Client: The target is a nuclear transport factor 2 family protein from Actinomycetes, possibly just one domain of it: MPKLSEDKITQVVRSYLELAGHGSAEGQSSADEVAHLFADNAIFESGGNTHRGIDAIRSAYHSLWDGREQEIELVSLKVAGAGAAVHLQVIFSGQRVDVIDVMSFDEDAKIASLRTY

The starting antibody Fv, numbered sequentially along its heavy (H:) and light (L:) chains, is: VH: QVQLLESGGKLVKPGGSLRLSCAASGFTFSKFDMIWIRQAPGKGLEWISYINQDGSNKIYADSLMGRFTISRDNAKNSLYLQMNSLRTEDTAVYYCARGDGRSKDSDYSYGRLYHWGQGTLVTVSS VL: DIVMTQSPLSLPVTPGEPASISCRSSQSLLSSKGVNYLEWYLQKPGQSPQLLIYLAFVQASGVPDRFSGSGSGTDFTLKISRVEAEDAGVYYCMQVFDAIHTFGGGTKVEIK

Folding the sequences together gives this model.
């Protein structure tokens, strides 16, 4: 009944995690694709840095994901209203790190903000 | 630059055999799954076979009825399709493609076919 | 195998007008991860196919914004907001939910 509500948010979050766990070929990464999930004026905060707008966010994801072979395991996902909290584990080079992503969404189900803890 | 180049397509008689090759360059071939797709003249695309990175997993479309074998040689950056007991309905352009999608989930074969060869024509006719 | 059914089979379009192509699957393509494993491809005349959309709605790198995908489960749509002459060709959906992938039968988009 709700047309792009919590179900659509869940779909976008899971697509984000799929892109994070599916590295691109050499010289091509999922960074361009994940940027399309964000609103034009979105904010991405990670590692004490703030990235504003799609171009900065795309560049940030290139910096984070290019050349990395990582796996993503979802621990829990809570969707409420126009927001989501995601507990995931990133496996890289034999190390397992817990990450919390807190996301908000706009009316078009684009990611308006994402903060990584 | 990623390049895929198919070769070996030619005219063969029904019942014959033919081996197709796909030469890969511009990427680390052993890190990617590979796929064969074919297209009969004037018809749509048909996915026909898949092979994973080390060749330990191979999948075939049911329509092939066990007549084709996919293989790869990572030292030669080459993908192969051995076609046996050829029939007129196997007449098609054969494409190789590189699978850019990856998943740990066994119920999911990798898509995201960004890179295709230009194809090689196989004609099966008397 | 999962059967993919496209409609229409042929779609004549005036440049600048929108186009919409339907793809239906014989079973749900929604994975246990909550993701729809459906892709869209375009084959322009005389060319190899090119990837447009994957995961039902994610634009492939280099694809113009006028292409968008939507849908879930068994019913999927590709939309072109303003068709251009270079968009002529045959559009295919492909499911990647099963180990054996299958294409739809194709929709030929013709520029009038």
């Amino acid at each position: 009944m709700p047309k792009l509500s919590e179900d659509k948010i869940t779909q976008v979050v899971r697509s984000y995690l799929e892109l994070a766990g599916h590295g691109s070929a050499e010289g091509q990464s999922s960074a361009d694709e994940v940027a399309h999930l964000f609103a034009d004026n979105a904010i991405f905060e990670s590692g004490g840095n703030t990235h504003r707008g799609i171009d900065a966010i795309r560049s940030a994801y290139h910096s984070l994901w290019d050349g990395r072979e990582q796996e993503i395991e979802l621990v829990s996902l809570k969707v409420a209203g126009a927001g989501a909290a995601v507990h995931l584990q990133v496996i890289f080079s034999g190390q397992r790190v817990d990450v919390i992503d807190v996301m908000s969404f706009d009316e078009d189900a684009k990611i308006a903000s994402l903060r990584t803890y | 630059q990623v390049q895929l180049l198919e070769s070996g397509g030619k005219l063969v008689k029904p019942g014959g055999s033919l081996r197709l090759s796909c030469a890969a360059s511009g990427f680390t071939f052993s890190k990617f799954d590979m796929i064969w797709i074919r297209q009969a003249p004037g018809k749509g695309l048909e996915w026909i076979s898949y092979i994973n990175q080390d060749g330990s997993n191979k999948i075939y479309a049911d329509s092939l009825m066990g007549r084709f074998t996919i293989s790869r040689d990572n030292a030669k950056n080459s993908l192969y399709l051995q076609m046996n007991s050829l029939r007129t309905e196997d007449t098609a352009v054969y494409y190789c493609a590189r699978g850019d999608g990856r998943s740990k989930d066994s119920d999911y074969s990798y898509g995201r076919l960004y890179h295709w060869g230009q194809g090689t024509l196989v004609t099966v006719s008397s | 195998d999962i059967v993919m059914t496209q409609s229409p089979l042929s779609l004549p379009v005036t440049p600048g007008e929108p186009a919409s192509i339907s793809c239906r699957s014989s079973q749900s393509l929604l994975s246990s991860k909550g993701v729809n494993y459906l892709e869209w491809y375009l084959q322009k005349p005389g060319q190899s196919p090119q990837l447009l959309i994957y995961l039902a709605f994610v634009q492939a790198s280099g694809v113009p914004d006028r292409f968008s995908g939507s849908g879930s489960g068994t019913d999927f749509t590709l939309k072109i907001s303003r068709v251009e002459a270079e968009d002529a060709g045959v559009y295919y959906c492909m499911q990647v939910f099963d180990a054996i992938h299958t294409f739809g039968g194709g929709t030929k988009v013709e520029i009038k």

Consultant: All the structures here are computer models, and every effect on binding is predicted from them rather than measured.

Client: What happens with leucine in place of H:Arg102 and lysine in place of L:Leu55?

Consultant: H:Arg102, in CDR-H3, only grazes the target's His22, while L:Leu55, in CDR-L2, rests against its Ser15. The mutant is predicted to be severely damaging, and no reliable binding arrangement emerges. Burying a charge against the target's helix may be costly, though either mutation could be responsible.

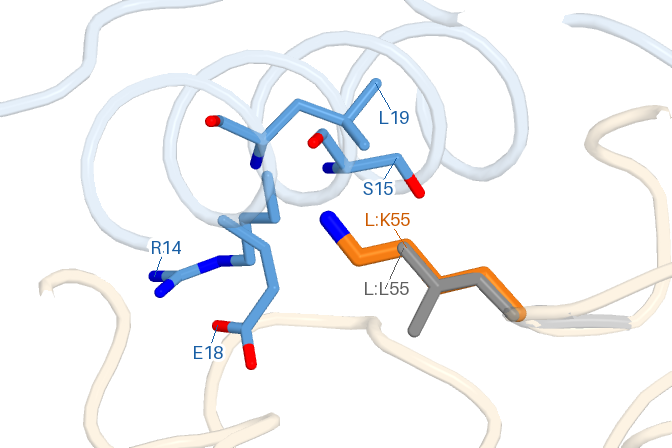
Lysine in place of L:Leu55, overlaid on the earlier pose near the target's Ser15, Glu18 and Leu19, with the old side chain gray, the new one orange and target residues blue. Each close-up shows one of several predicted models, with close polar atoms joined by dashes; the text follows the consensus of the predictions, so the two can differ.

Client: And tyrosine in place of H:Phe32, with methionine in place of H:Arg102?

Consultant: The phenylalanine, in CDR-H1, lies against Ala25 of the target, and the arginine skims His22. This pair is predicted to be tolerated, with essentially no change, so the starting design remains the incumbent. Tyrosine keeps the Ala25 contact and hydrogen-bonds to the target's Glu26, including its backbone. Methionine just brushes the target's Glu18 and His22. Exposed hydrogen bonds compete with water, which may be why the additions bring no net gain.

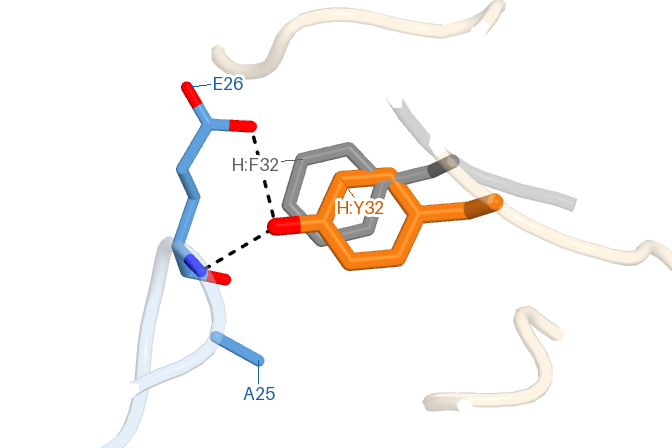
Tyrosine in place of H:Phe32, beside the target's Ala25 and Glu26.

Client: What about proline in place of L:Phe57 and isoleucine in place of L:Val58?

Consultant: Both sit in CDR-L2. The phenylalanine spreads over the target's Gln11, Val12, Ser15 and Leu37, and the valine meets Glu33. Together the mutations are predicted to be very harmful, leaving the docking uncertain. Proline cannot cover that helical surface as an aromatic ring does, and it constrains the backbone, so it is my main suspect.

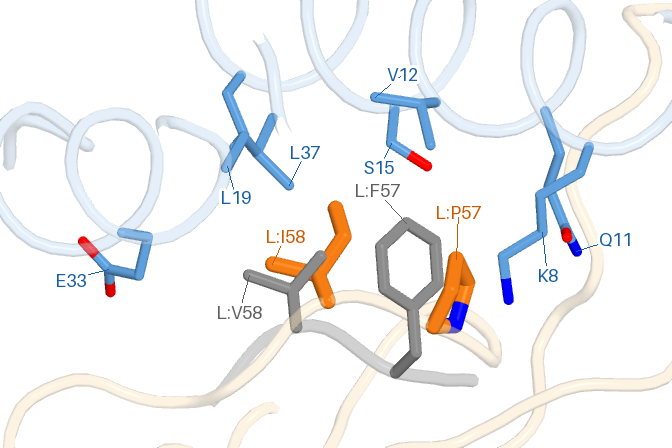
Proline in place of L:Phe57 and isoleucine in place of L:Val58, with the target's Gln11, Val12, Ser15, Glu33 and Leu37.

Client: Suppose we have valine in place of H:Tyr108 and alanine in place of L:Ser61.

Consultant: H:Tyr108 leans on the target's His22, and L:Ser61 hydrogen-bonds to its Asp32. That combination is predicted to be highly damaging. There is no trustworthy complex to inspect, but valine lacks the ring's reach and alanine has no hydroxyl, so both contacts could suffer.

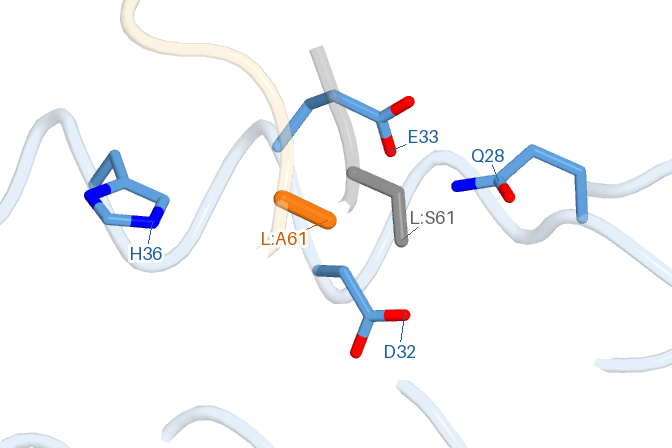
Alanine in place of L:Ser61, near the target's Asp32, Glu33 and His36.

Client: How does proline in place of H:Phe27 fare alongside methionine in place of H:Phe32?

Consultant: Within CDR-H1, the first has a glancing contact with the target's Glu26 and the second sits on Ala25. The exchange is predicted to be strongly harmful, with no settled placement. An aromatic residue at H:27 often supports this loop, so the cost may lie in the antibody's own shape.

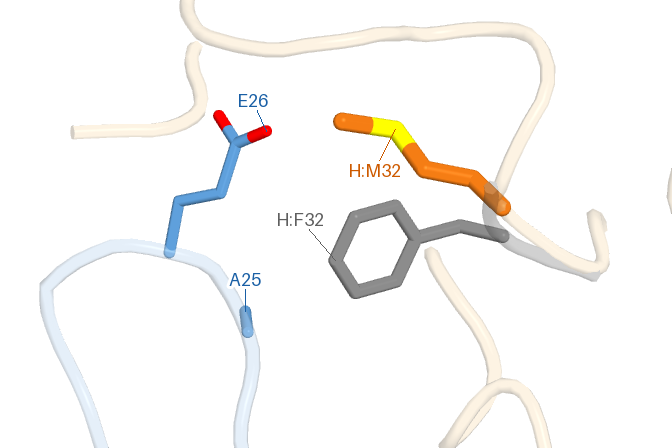
Methionine in place of H:Phe32, overlaid on the earlier pose by the target's Ala25 and Glu26.

Client: What of leucine in place of H:Ser103 and asparagine in place of H:Tyr114?

Consultant: In CDR-H3, the serine hardly reaches the target's Glu18, whereas the tyrosine lies against Gln28 and hydrogen-bonds to Glu33. These are predicted to be badly damaging together, and the binding mode is unresolved. Asparagine may be too short to stand in for tyrosine, or leucine may crowd the loop.

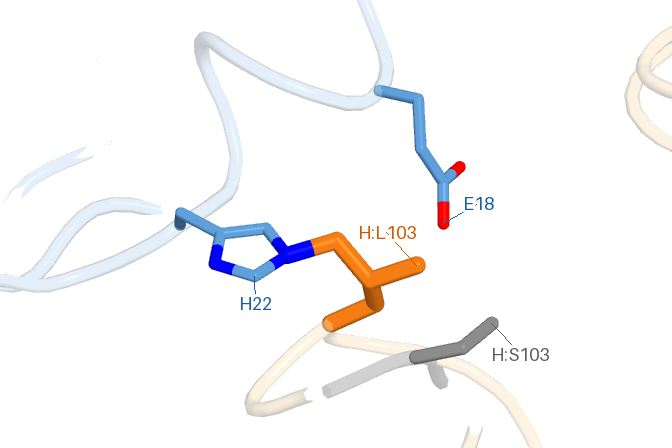
Leucine in place of H:Ser103, near the target's Glu18 and His22.

Client: Take histidine in place of H:Tyr114, plus isoleucine in place of L:Val35.

Consultant: The tyrosine has those same contacts with the target's Gln28 and Glu33, and the valine, in CDR-L1, nestles against Arg14 and Ser15. This mutant is predicted to be harmful. Without a dependable structure, I can only suggest that histidine falls short of Glu33 or that isoleucine overfills a snug space.

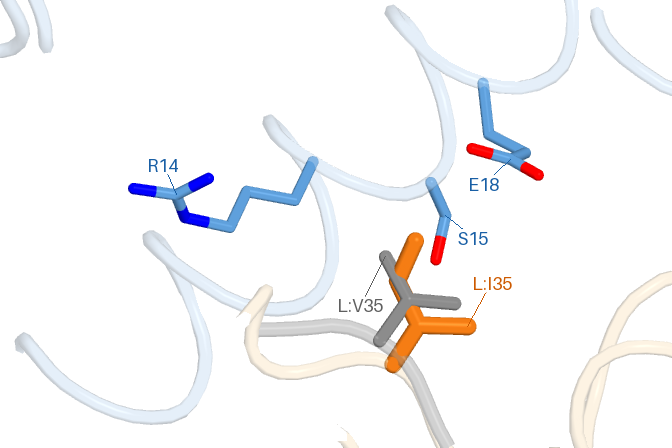
Isoleucine in place of L:Val35, by the target's Arg14, Ser15 and Glu18.

Client: And arginine in place of L:Lys33, with glutamine in place of L:Leu55?

Consultant: L:Lys33 forms a salt bridge with the target's Glu18 and a backbone hydrogen bond with Arg14, while L:Leu55 touches Ser15. The two are predicted to be very damaging, and no convincing fit appears. Arginine preserves the charge, so suspicion leans toward L:55, where both polar replacements have accompanied large losses. Neither is tested alone.

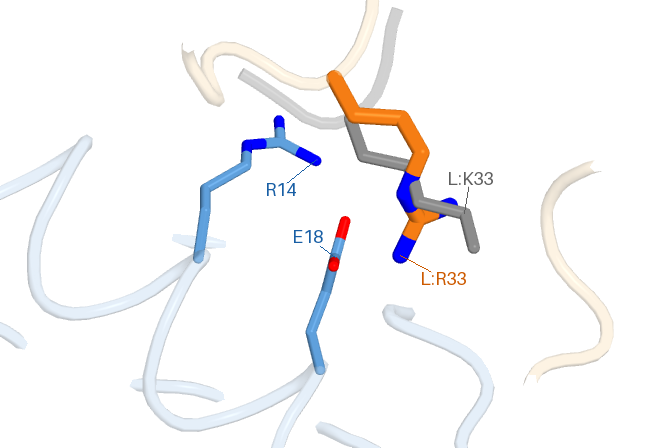
Arginine in place of L:Lys33, with the target's Arg14 and Glu18.

Client: What follows from threonine in place of H:Tyr110 and isoleucine in place of L:Val58?

Consultant: The CDR-H3 tyrosine has no persistent contact with the target, and the valine touches its Glu33. This mutant is predicted to be advantageous and becomes the incumbent, carrying both mutations forward. Threonine also stays clear of the target, but isoleucine reaches Leu37, a natural hydrophobic partner. L:Phe57 trades Leu37 for the target's Lys8, H:Arg102 settles against His22, and H:Arg112 adds packing with Glu33, while L:Lys33 loses its salt bridge. Better packing may explain the gain, though threonine could contribute by reshaping its loop. This also points to proline as the trouble in the earlier mutant containing this isoleucine.

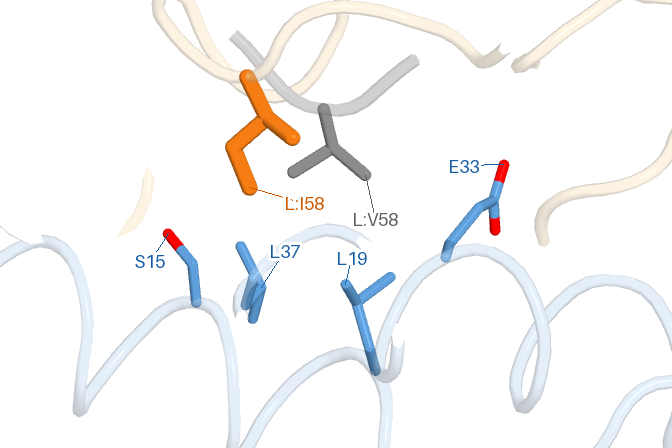
Isoleucine in place of L:Val58, among the target's Leu19, Glu33 and Leu37.

Client: On that incumbent, what about lysine in place of H:Asp100 and isoleucine in place of L:Val35?

Consultant: The aspartate, in CDR-H3, lightly touches the target's Ser29, and the valine now meets Arg14 and Glu18. The pairing is predicted to be extremely harmful, with no clear docking. Reversing the charge could disturb the loop, but isoleucine at L:35 has now appeared in two losing mutants and is also suspect.

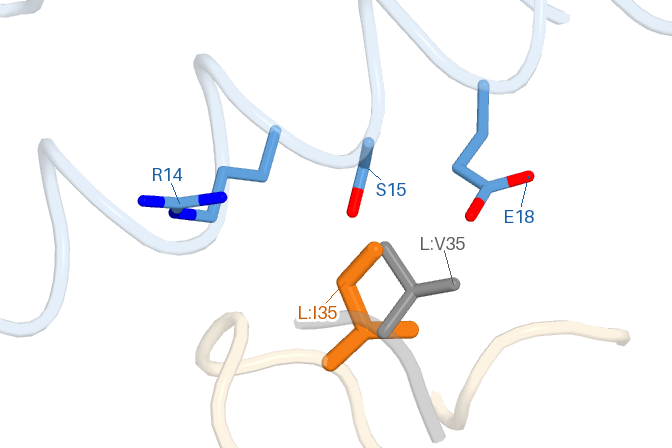
Isoleucine in place of L:Val35, next to the target's Arg14, Ser15 and Glu18.

Client: How about isoleucine in place of H:Thr28 and phenylalanine in place of H:Lys104?

Consultant: H:Thr28 hydrogen-bonds to the target's Glu26, and H:Lys104 sits just within reach of Glu71. Their replacement is predicted to be severely damaging. The complex is too uncertain to read, but both mutations put greasy side chains beside acidic residues, which probably prefer polar company.

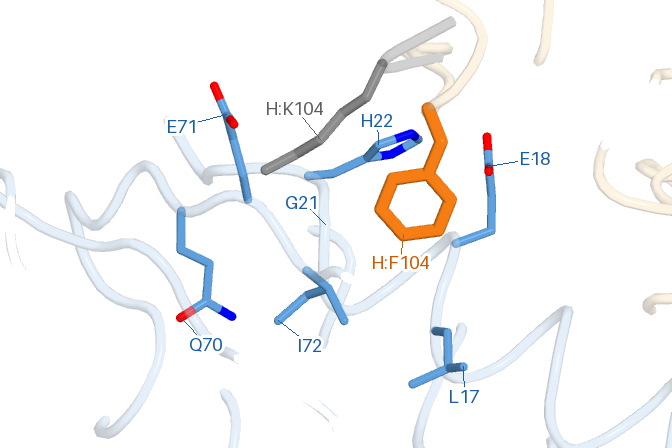
Phenylalanine in place of H:Lys104, near the target's His22, Gln70 and Glu71.

Client: Consider leucine in place of H:Phe32 and glutamate in place of H:Arg102.

Consultant: They rest against the target's Ala25 and His22, respectively. The result is predicted to be very harmful, and the antibody finds no definite position. Glutamate might be repelled by the target's nearby Glu18, while leucine gives up the aromatic ring.

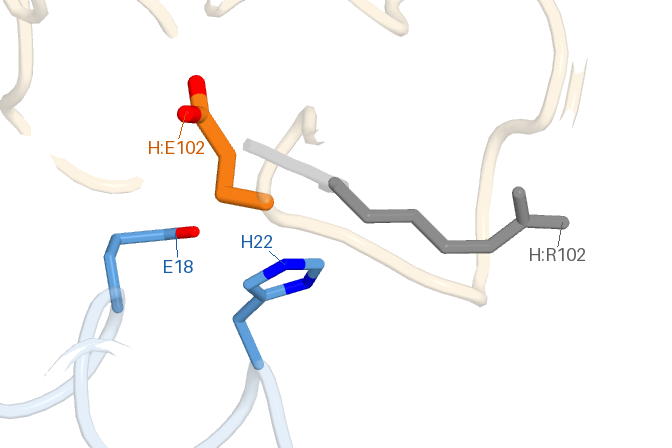
Glutamate in place of H:Arg102, near the target's Glu18 and His22.

Client: And isoleucine in place of H:Phe32, with tyrosine in place of H:Arg112?

Consultant: The phenylalanine contacts the target's Ala25, and the CDR-H3 arginine both lies along Glu33 and forms a salt bridge with it. This one is predicted to be damaging. Isoleucine shifts to the target's Glu26, and tyrosine still touches Glu33 but cannot pair with its charge. L:Leu55 also loses the target's Ser15, and L:Phe57 loses Lys8. The missing salt bridge is a plausible cause, though isoleucine may share the blame.

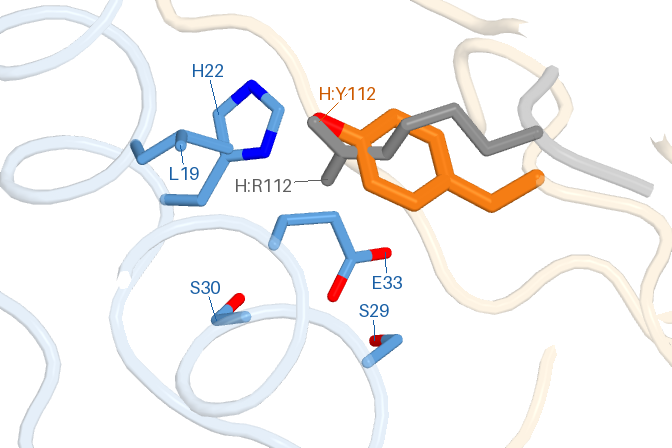
Tyrosine in place of H:Arg112, by the target's Ser29, Ser30 and Glu33.

Client: What happens with valine in place of H:Lys31 and tryptophan in place of H:Arg102?

Consultant: Here the CDR-H1 lysine lies against the target's Ala25, and the arginine against His22. The mutations are predicted to be strongly harmful and yield no credible complex. Tryptophan may be too bulky where flexible methionine was accommodated, and valine removes a positive charge near an acidic loop.

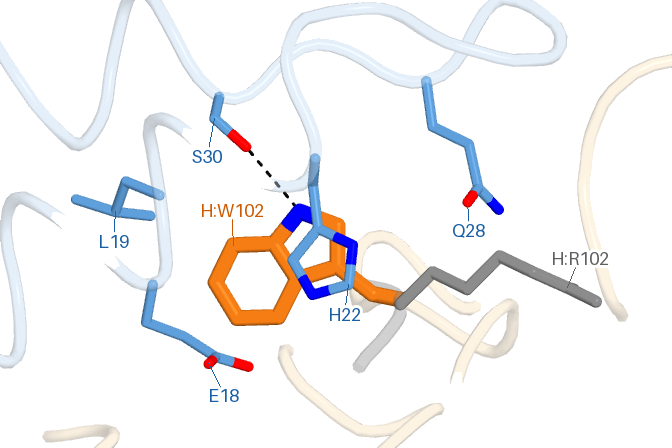
Tryptophan in place of H:Arg102, near the target's Glu18, Leu19 and His22.

Client: What about alanine in place of H:Gly99 and glycine in place of H:Arg112?

Consultant: H:Gly99, in CDR-H3, makes no lasting target contact, while H:Arg112 holds the salt bridge to the target's Glu33. This mutant is predicted to be highly damaging, its placement unresolved. Glycine at H:112 removes both charge and packing, which may be why the loss exceeds that of the tyrosine-bearing mutant.

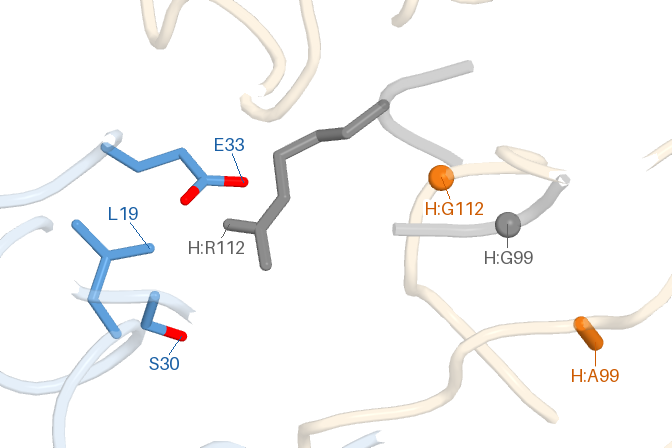
Glycine in place of H:Arg112 and alanine in place of H:Gly99, with the target's Leu19, Ser30 and Glu33.

Client: And methionine in place of L:Phe57, with threonine in place of L:Ile58?

Consultant: The ring covers the target's Lys8, Gln11, Val12 and Ser15, and the isoleucine meets Leu37. Changing them is predicted to be harmful. Methionine retains only Gln11, and threonine leaves Leu37 to hydrogen-bond with Ser15. That bond apparently cannot repay the lost packing.

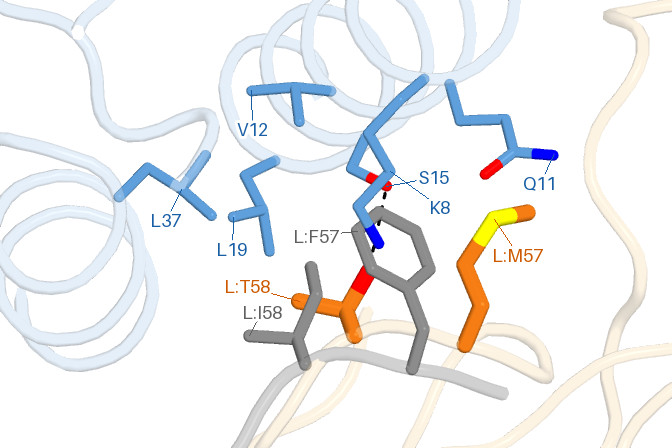
Methionine in place of L:Phe57 and threonine in place of L:Ile58, with the target's Gln11, Val12, Ser15 and Leu37.

Client: What of glutamine in place of H:Gly99 and glycine in place of H:Asp107?

Consultant: Neither CDR-H3 residue touches the target consistently. The mutant is predicted to be helpful and takes over as the incumbent. The new residues make no stable target contact either, but H:Asp100 gains a hydrogen bond to the target's Ser29 and H:Lys31 meets Glu26, while H:Phe32 leaves Ala25 and H:Arg102 leaves His22. Direct contacts do not explain the gain; a reshaped loop or one less negative charge might. Since H:99 accepts glutamine here, the earlier alanine was probably not that mutant's main problem.

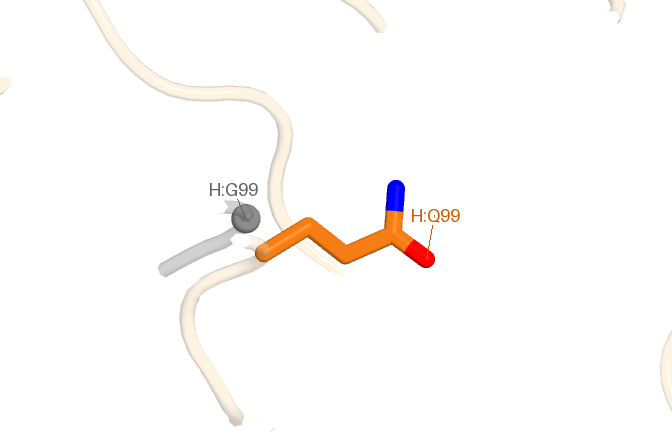
Glutamine in place of H:Gly99, with no target residue close enough to be drawn.

Client: Which design is best overall?

Consultant: This incumbent, with threonine at H:110, isoleucine at L:58, glutamine at H:99 and glycine at H:107. It is predicted to bind far better than the start, with moderate confidence in the modelled interface: VH: QVQLLESGGKLVKPGGSLRLSCAASGFTFSKFDMIWIRQAPGKGLEWISYINQDGSNKIYADSLMGRFTISRDNAKNSLYLQMNSLRTEDTAVYYCARQDGRSKDSGYSTGRLYHWGQGTLVTVSS VL: DIVMTQSPLSLPVTPGEPASISCRSSQSLLSSKGVNYLEWYLQKPGQSPQLLIYLAFIQASGVPDRFSGSGSGTDFTLKISRVEAEDAGVYYCMQVFDAIHTFGGGTKVEIK

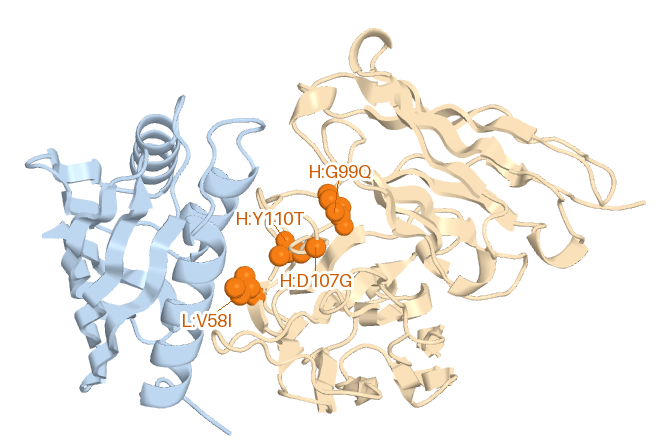
The whole final complex, with the target pale blue, the binder pale orange and side chains that differ from the start as orange spheres.

Client: So what does this target want from a binder?

Consultant: The predictions favor hydrophobic packing on its helices: an aromatic ring at L:57 over the target's Lys8, Gln11, Val12 and Ser15, isoleucine at L:58 against Leu37, leucine at L:55 against Ser15, Glu18 and Leu19, and a compact valine at L:35 by Arg14. Its acidic residues suit polar partners, with H:Arg112 and H:Tyr114 engaging the target's Glu33 and L:Tyr37 bonding to Glu18. H:Arg98 and H:Asp100 hydrogen-bond to its Ser29, and H:32 does best with an aromatic ring beside the Glu26 loop. H:Asp105 remains near the target's Glu71, a possible repulsion that is untested.

The predictions weigh against prolines at H:27 or L:57, polar residues at L:55, glutamate or tryptophan at H:102, and losing the charge at H:112. All these mutations come in pairs, so each individual preference is an inference.